Designing a Minibinder for a GIY-YIG Domain-Containing Protein

This site on a GIY-YIG domain-containing protein mixes aliphatic and aromatic surface with charged groups. A binder must cover the greasy parts without stranding polar atoms away from water. Every structure here is a model, and every verdict on binding comes from a predicted score rather than an experiment.

Target: MSDRSAVFRYLFHERYNSDKAKLADITGFTIRQIDDWLKGNKIPQKKSLDFIAVCSYTPEFKVVAEFYKIDPNKQIRPQLKEMYNGHENRSGIYAFYDSMANLLYIGKAKNLLEETYSAIRRDDEIRFPSGIKNSKTKRFELIKYISAYDVKSFNFWDYPKHVESLLLRISKPPLNKQIGTLESAIPAESE

Starting binder: MEKQILKDFKEFFGGNPELQKIVRKKLKKFFKKYPNKSRYNSPKFIHELIKLIVFLFKLAKFFKQ

This is the structural model for those sequences.
Amino acid sequence: MSDRSAVFRYLFHERYNSDKAKLADITGFTIRQIDDWLKGNKIPQKKSLDFIAVCSYTPEFKVVAEFYKIDPNKQIRPQLKEMYNGHENRSGIYAFYDSMANLLYIGKAKNLLEETYSAIRRDDEIRFPSGIKNSKTKRFELIKYISAYDVKSFNFWDYPKHVESLLLRISKPPLNKQIGTLESAIPAESE
Amino acid sequence: MEKQILKDFKEFFGGNPELQKIVRKKLKKFFKKYPNKSRYNSPKFIHELIKLIVFLFKLAKFFKQ
């Protein structure tokens, strides 16, 4: 057995609990590649071993909540504290949904509780078509569900910032791209 | 998968050819599971997309060193 094969088996056993599916899911290697390395049919490259080792030490993200229902008739901060349950001061991503489960907004945070609270309470201007006087729908009146994710900032990446940027380019939530335009939030209701 | 999504990811993760191949392969596999754009706002989609993005950052770090 080569030294690199011995290192692979050590990492697999010690860091991945001898779980091929776990190693494949985390690293992106196929089960067939992993089997070939375990059986000695192939010798892993040094670069592959270094990558496997790095992946075993890099913290994952954690789902804090998905579709947590917020009650507008109760104080918001106590509900967020319940939702975050020990993740209050962590960095991460949060998402707001309306009563129809439409995604409204995605935000990043260095402090999840405080920045989620601030984002809910933000008084965004919602513009109506010309001729309608100063009618505003407050952001917190639209929000019914919250999802939140603990996404740790590592010493080499600002993961929450970059995760948010890529998410916004795909999901394109209306409140991230418009300054509270009600037309974006309630246009199809009239039909 | 929309061409603009792949373009944005490739631009964001830089020009390393090996990394670019992996980014393309992972995005294609991911969006094959989500053929309907109406699912792009679901919690499951957001959750899985975050997982993919975090993985690609780990990969990008590896290829930069």

The binder has three helices, and the third supplies most of the interface. Binder residues are given by position, while labels such as F51 always belong to the target. Each design is made from, and compared with, the best one so far, called the template.

Q: On the third helix, position 55 rests against T27 and F51, and position 59 against F51. What follows from F to I at position 55 and L to H at position 59?

A: Predicted affinity is about the same, and the template stays. Isoleucine meets T27 and G28, while histidine keeps F51. These positions may be tolerant, or the effects may cancel.

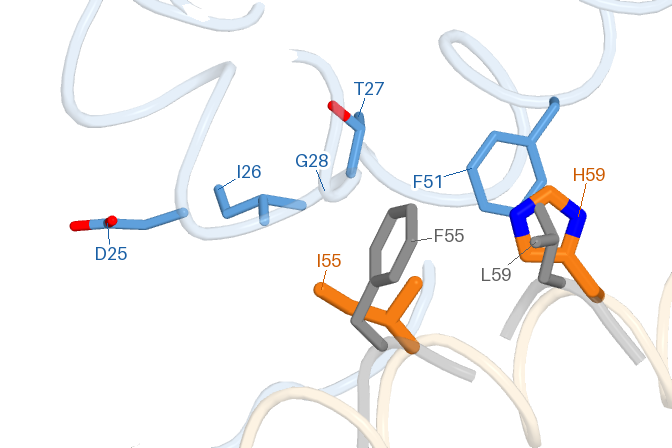
F to I at position 55 and L to H at position 59 near T27, G28 and F51, with old side chains gray, new ones orange and target residues blue. Dashes in these pictures mark polar contacts in a single prediction; the text counts only contacts that most of the models share.

Q: Position 9, on the first helix, lies against L166 and I170, and position 58, on the third, forms a salt bridge with E60. How does a design fare with F to E at position 9 and K to R at position 58?

A: It underperforms in silico and is dropped. The model cannot place it reliably. A carboxylate facing two aliphatic residues is the likelier culprit, since arginine preserves lysine's charge.

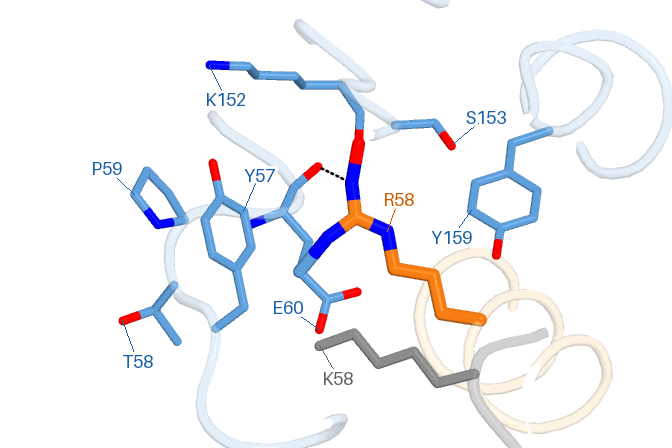
K to R at position 58, with P59, E60 and Y159.

Q: Position 59 touches F51, and position 61, further along the third helix, touches F156 and W157. What do L to I at position 59 and K to E at position 61 do?

A: The pair is predicted to improve binding and enters the template. Isoleucine retains F51, while glutamate lies against F154 and W157 and hydrogen-bonds to Y159. That bond may help, though neither substitution is tested alone.

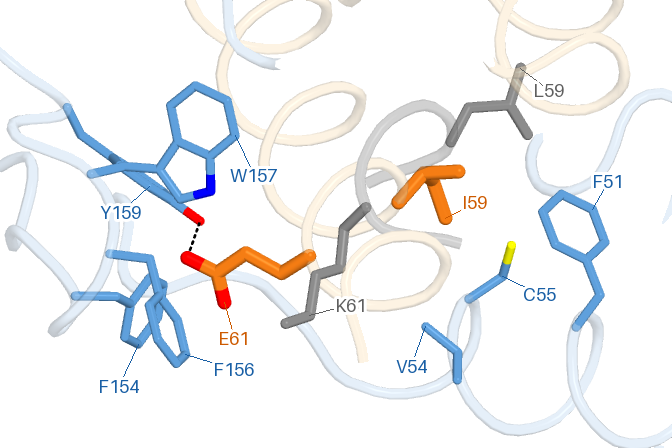
K to E at position 61 and L to I at position 59, with F51, F154, W157 and Y159.

Q: Position 47, early in the third helix, contacts F61, V63 and Y149 and hydrogen-bonds to E66. What is the effect of H to T at position 47?

A: Predicted affinity is higher, so threonine is carried forward. It hydrogen-bonds to both E66 and Y149, and position 46 now reaches Y149 too. A small hydroxyl-bearing side chain, able to donate and accept, seems to fit here better than a ring.

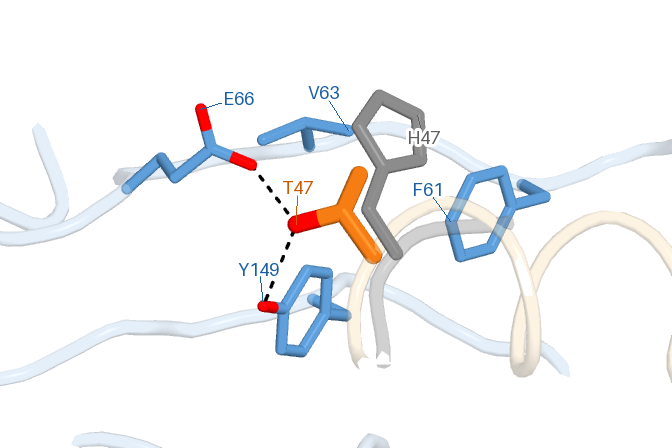
H to T at position 47, with F61, V63, E66 and Y149.

Q: Position 13, on the first helix, only grazes A185 and I186, and position 58 now leans on V54. What comes of F to W at position 13 and K to A at position 58?

A: The design is inferior by the score and is set aside. Tryptophan reaches L166 and A185, and alanine touches P59. Either the larger ring or the loss of a long, basic side chain could be responsible.

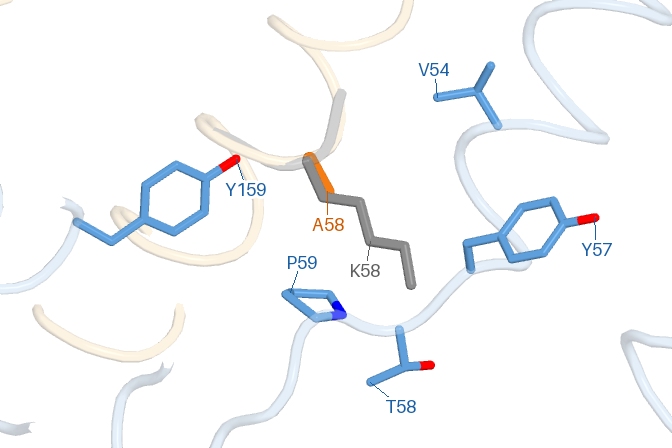
K to A at position 58, with V54, P59 and Y159.

Q: Position 26, on the second helix, hydrogen-bonds to the backbone of D25 and I26. Position 47 bonds to E66 and Y149, and position 57, on the third helix, covers W157, Y159, H162 and V163. What happens with K to R at position 26, T to Q at position 47 and F to L at position 57?

A: The design is about level in silico, leaving the template in place. Arginine only brushes its partners, glutamine trades the hydrogen bonds for contact with F61, V63 and Y149, and leucine keeps all but V163. Gains and losses may offset each other.

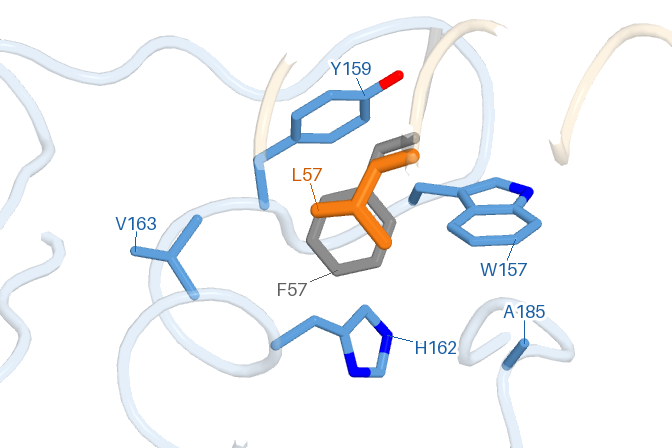
F to L at position 57, with W157, Y159, H162 and V163.

Q: Position 8, on the first helix, touches R169, while position 50, on the third, sits among F61, I93, Y149, V163 and L167. How do D to T at position 8 and I to L at position 50 compare with the template?

A: They are predicted to impair binding and are not kept. Threonine makes only glancing contacts, and leucine keeps the same neighbours. Removing an acid beside R169 may be costly, or the pocket may prefer isoleucine's shape.

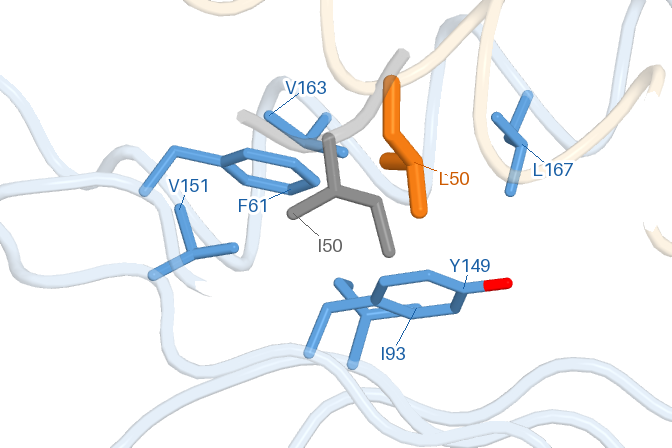
I to L at position 50, with F61, I93, Y149, V163 and L167.

Q: The phenylalanine at position 13 lies just within reach of A185 and I186. What does F to Y at position 13 do?

A: Predicted affinity is lower, so phenylalanine stays. Tyrosine finds no lasting target contact, and position 57 loses V163. The contacts do not clearly explain the cost of one added hydroxyl.

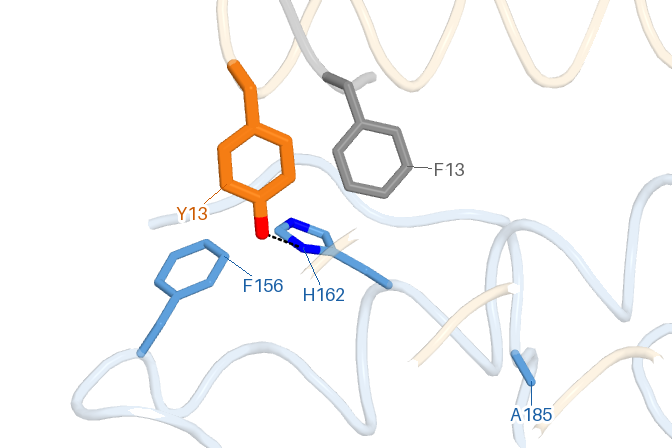
F to Y at position 13, with F156, H162 and A185.

Q: The threonine at position 47 hydrogen-bonds to E66 and Y149. What results from T to Y at position 47?

A: The design underperforms in silico and is discarded. Tyrosine lies against F61, V63 and Y149 but makes neither bond, and position 46 loses Y149. As with histidine, a ring appears to suit this spot less well than threonine.

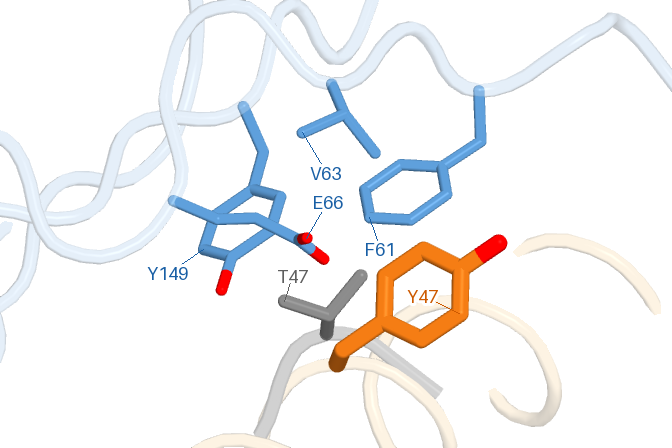
T to Y at position 47, with F61, V63, E66 and Y149.

Q: On the third helix, position 46 touches Y149 and position 54 touches P59 and F61. What follows from I to F at position 46 and V to I at position 54?

A: By the score the design is inferior, and the template holds. Phenylalanine reaches A95, L103, I106 and S171, and isoleucine adds V151, but position 50 loses I93 and position 53 loses L167. The extra bulk may keep the helix from settling fully.

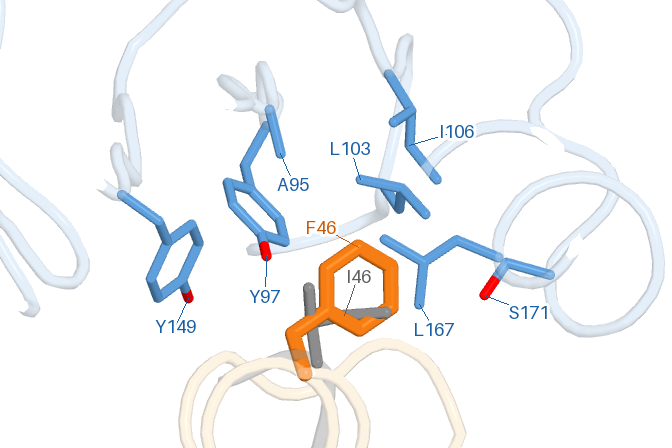
I to F at position 46, with A95, L103, I106, Y149 and S171.

Q: Position 49, on the third helix, contacts L167 and I170, and position 58 contacts V54. How does a design fare with L to T at position 49 and K to R at position 58?

A: It outperforms the template in silico and replaces it. Threonine keeps only L167, arginine meets F154, and positions 31 and 46 gain I170 and L103, respectively. A smaller residue may let its neighbours settle, or arginine's flat tip may suit the aromatic surface.

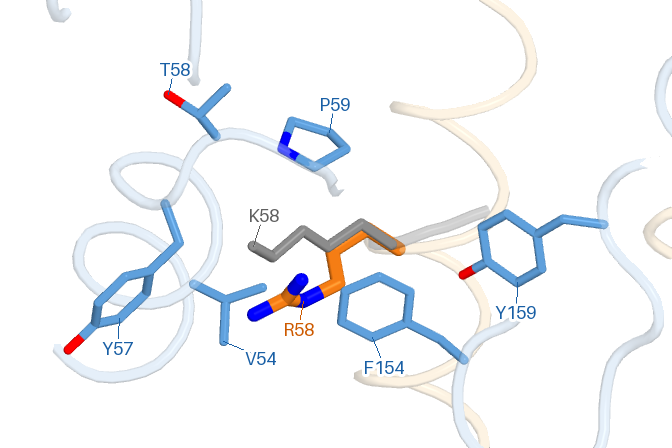
K to R at position 58, with V54, F154 and Y159.

Q: Position 12, on the first helix, rests on H162 and L166. Position 40, in a loop, covers I170 and hydrogen-bonds through its backbone to S171. What do F to W at position 12 and Y to L at position 40 do?

A: Predicted affinity is far lower, and both are rejected. Tryptophan adds hydrogen bonds to H162 and the backbone of E183 and A185, but leucine scarcely reaches I170 or S171, and positions 9 and 31 also lose I170. Uncovering that hydrophobic residue plausibly outweighs the new bonds.

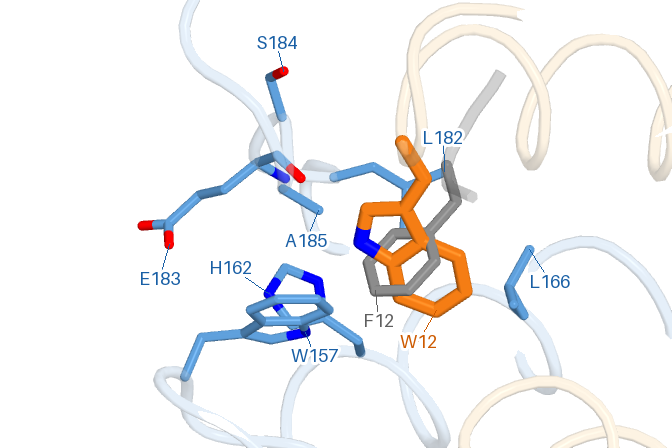
F to W at position 12, with H162, L166, L182, E183 and A185.

Q: Position 50 fills the pocket around I93 and L167, position 55 touches I26 and C55, and position 57 covers Y159, H162, V163 and L166. What happens with I to Y at position 50, F to Y at position 55 and F to K at position 57?

A: The set is predicted to impair binding severely and is dropped. The binder shifts, with position 50 losing I93, Y149 and L167, position 55 moving to T27, and lysine turning to W157, Y159 and A185. Bulky or charged groups probably fit this hydrophobic face poorly, though the blame cannot be divided.

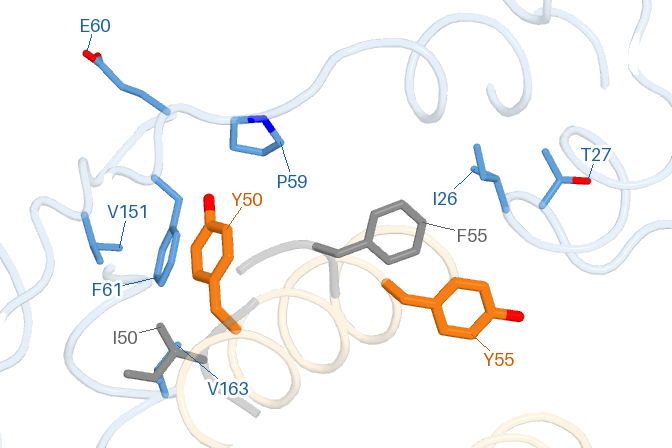
I to Y at position 50 and F to Y at position 55, with I26, T27, F61, V151 and V163.

Q: Position 43, at the start of the third helix, meets E66, F67 and Y97. Position 49 touches L167, and position 64 skims F156. What comes of P to K at position 43, T to L at position 49 and K to W at position 64?

A: The design is inferior by the score, so none is kept. Lysine retains only F67, leucine regains I170, and tryptophan reaches W157, I186 and P187. Proline's compact fit may be missed, and restoring leucine may undo an earlier gain.

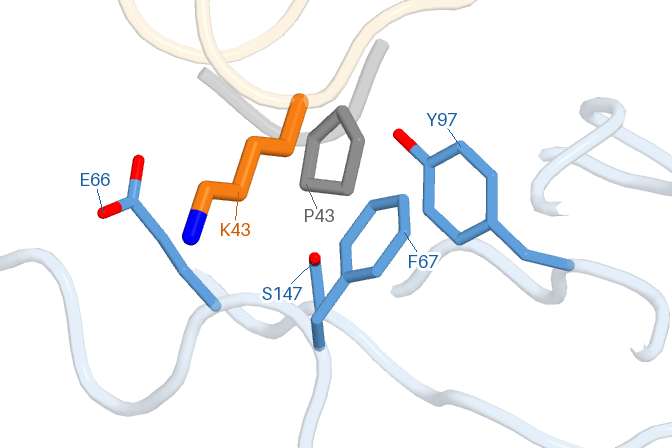
P to K at position 43, with E66, F67 and Y97.

Q: Position 12 contacts H162 and L166, position 57 contacts Y159, H162, V163 and L166, and position 63, near the binder's end, contacts F51. What results from F to I at position 12, F to L at position 57 and F to I at position 63?

A: Predicted affinity is higher, and this becomes the template. Position 12 lies against L166 and L182, and its backbone bonds to S184 and A185. Leucine keeps Y159 and H162, the backbone at positions 57 and 58 bonds to Y159, and position 63 loses steady contact. Smaller side chains may let the main chain approach more closely.

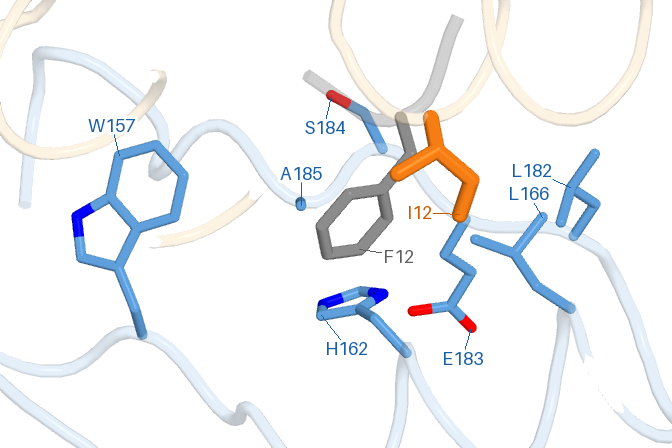
F to I at position 12, with L166, L182, S184 and A185.

Q: Position 8 touches R169 and L182, while position 58 lies against E60 and Y159, bonding to the latter through its backbone. What follows from D to E at position 8 and R to S at position 58?

A: The design underperforms badly in silico and is not adopted. Glutamate forms a salt bridge with R169. Serine touches P59 and keeps the backbone bond but loses E60, and positions 9 and 40 lose I170. Shortening position 58 may be costly, or the longer acid may displace the first helix.

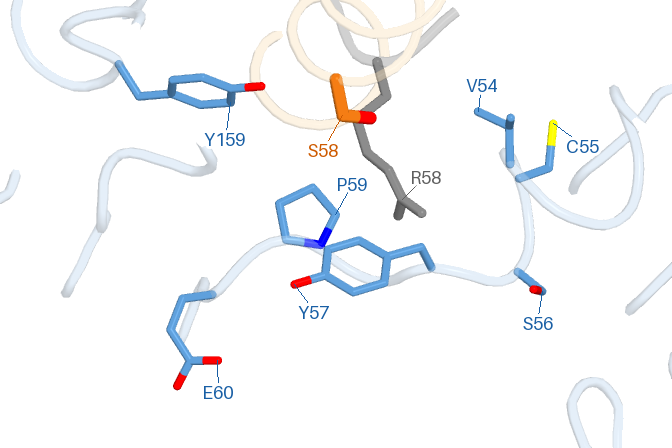
R to S at position 58, with P59, E60 and Y159.

The best design overall is the template left by the three phenylalanine replacements, and its predicted affinity is far higher than the starting binder's. It carries isoleucine at positions 12, 59 and 63, threonine at 47 and 49, leucine at 57, arginine at 58 and glutamate at 61.

Final binder: MEKQILKDFKEIFGGNPELQKIVRKKLKKFFKKYPNKSRYNSPKFITETIKLIVFLLRIAEFIKQ

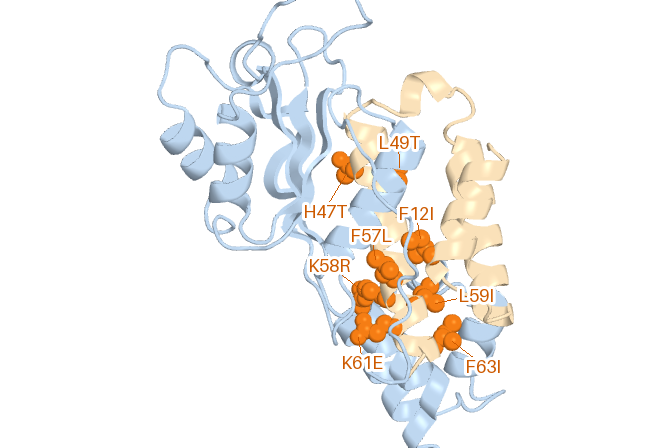
The final complex, with the target pale blue, the binder pale orange and side chains that differ from the start as orange spheres.

The predictions favor a hydrophobic core of modest side chains: isoleucine at positions 46, 50 and 53 and valine at 54, against F61, I93, Y149, V163 and L167. They favor covering I170 with phenylalanine at position 9 and tyrosine at 40, and aliphatic residues at 12 and 57 near L166 and Y159. Around this core, they favor threonine at 47 for E66 and Y149, a long basic residue at 58 near E60, and glutamate at 61 for Y159.

The clearest things to avoid, each tested alone, are an aromatic ring at position 47 and tyrosine at 13. Evidence from grouped substitutions also argues against charge at 9 or 57, large rings at 46 or 50, a short residue at 58, and losing proline at 43 or tyrosine at 40.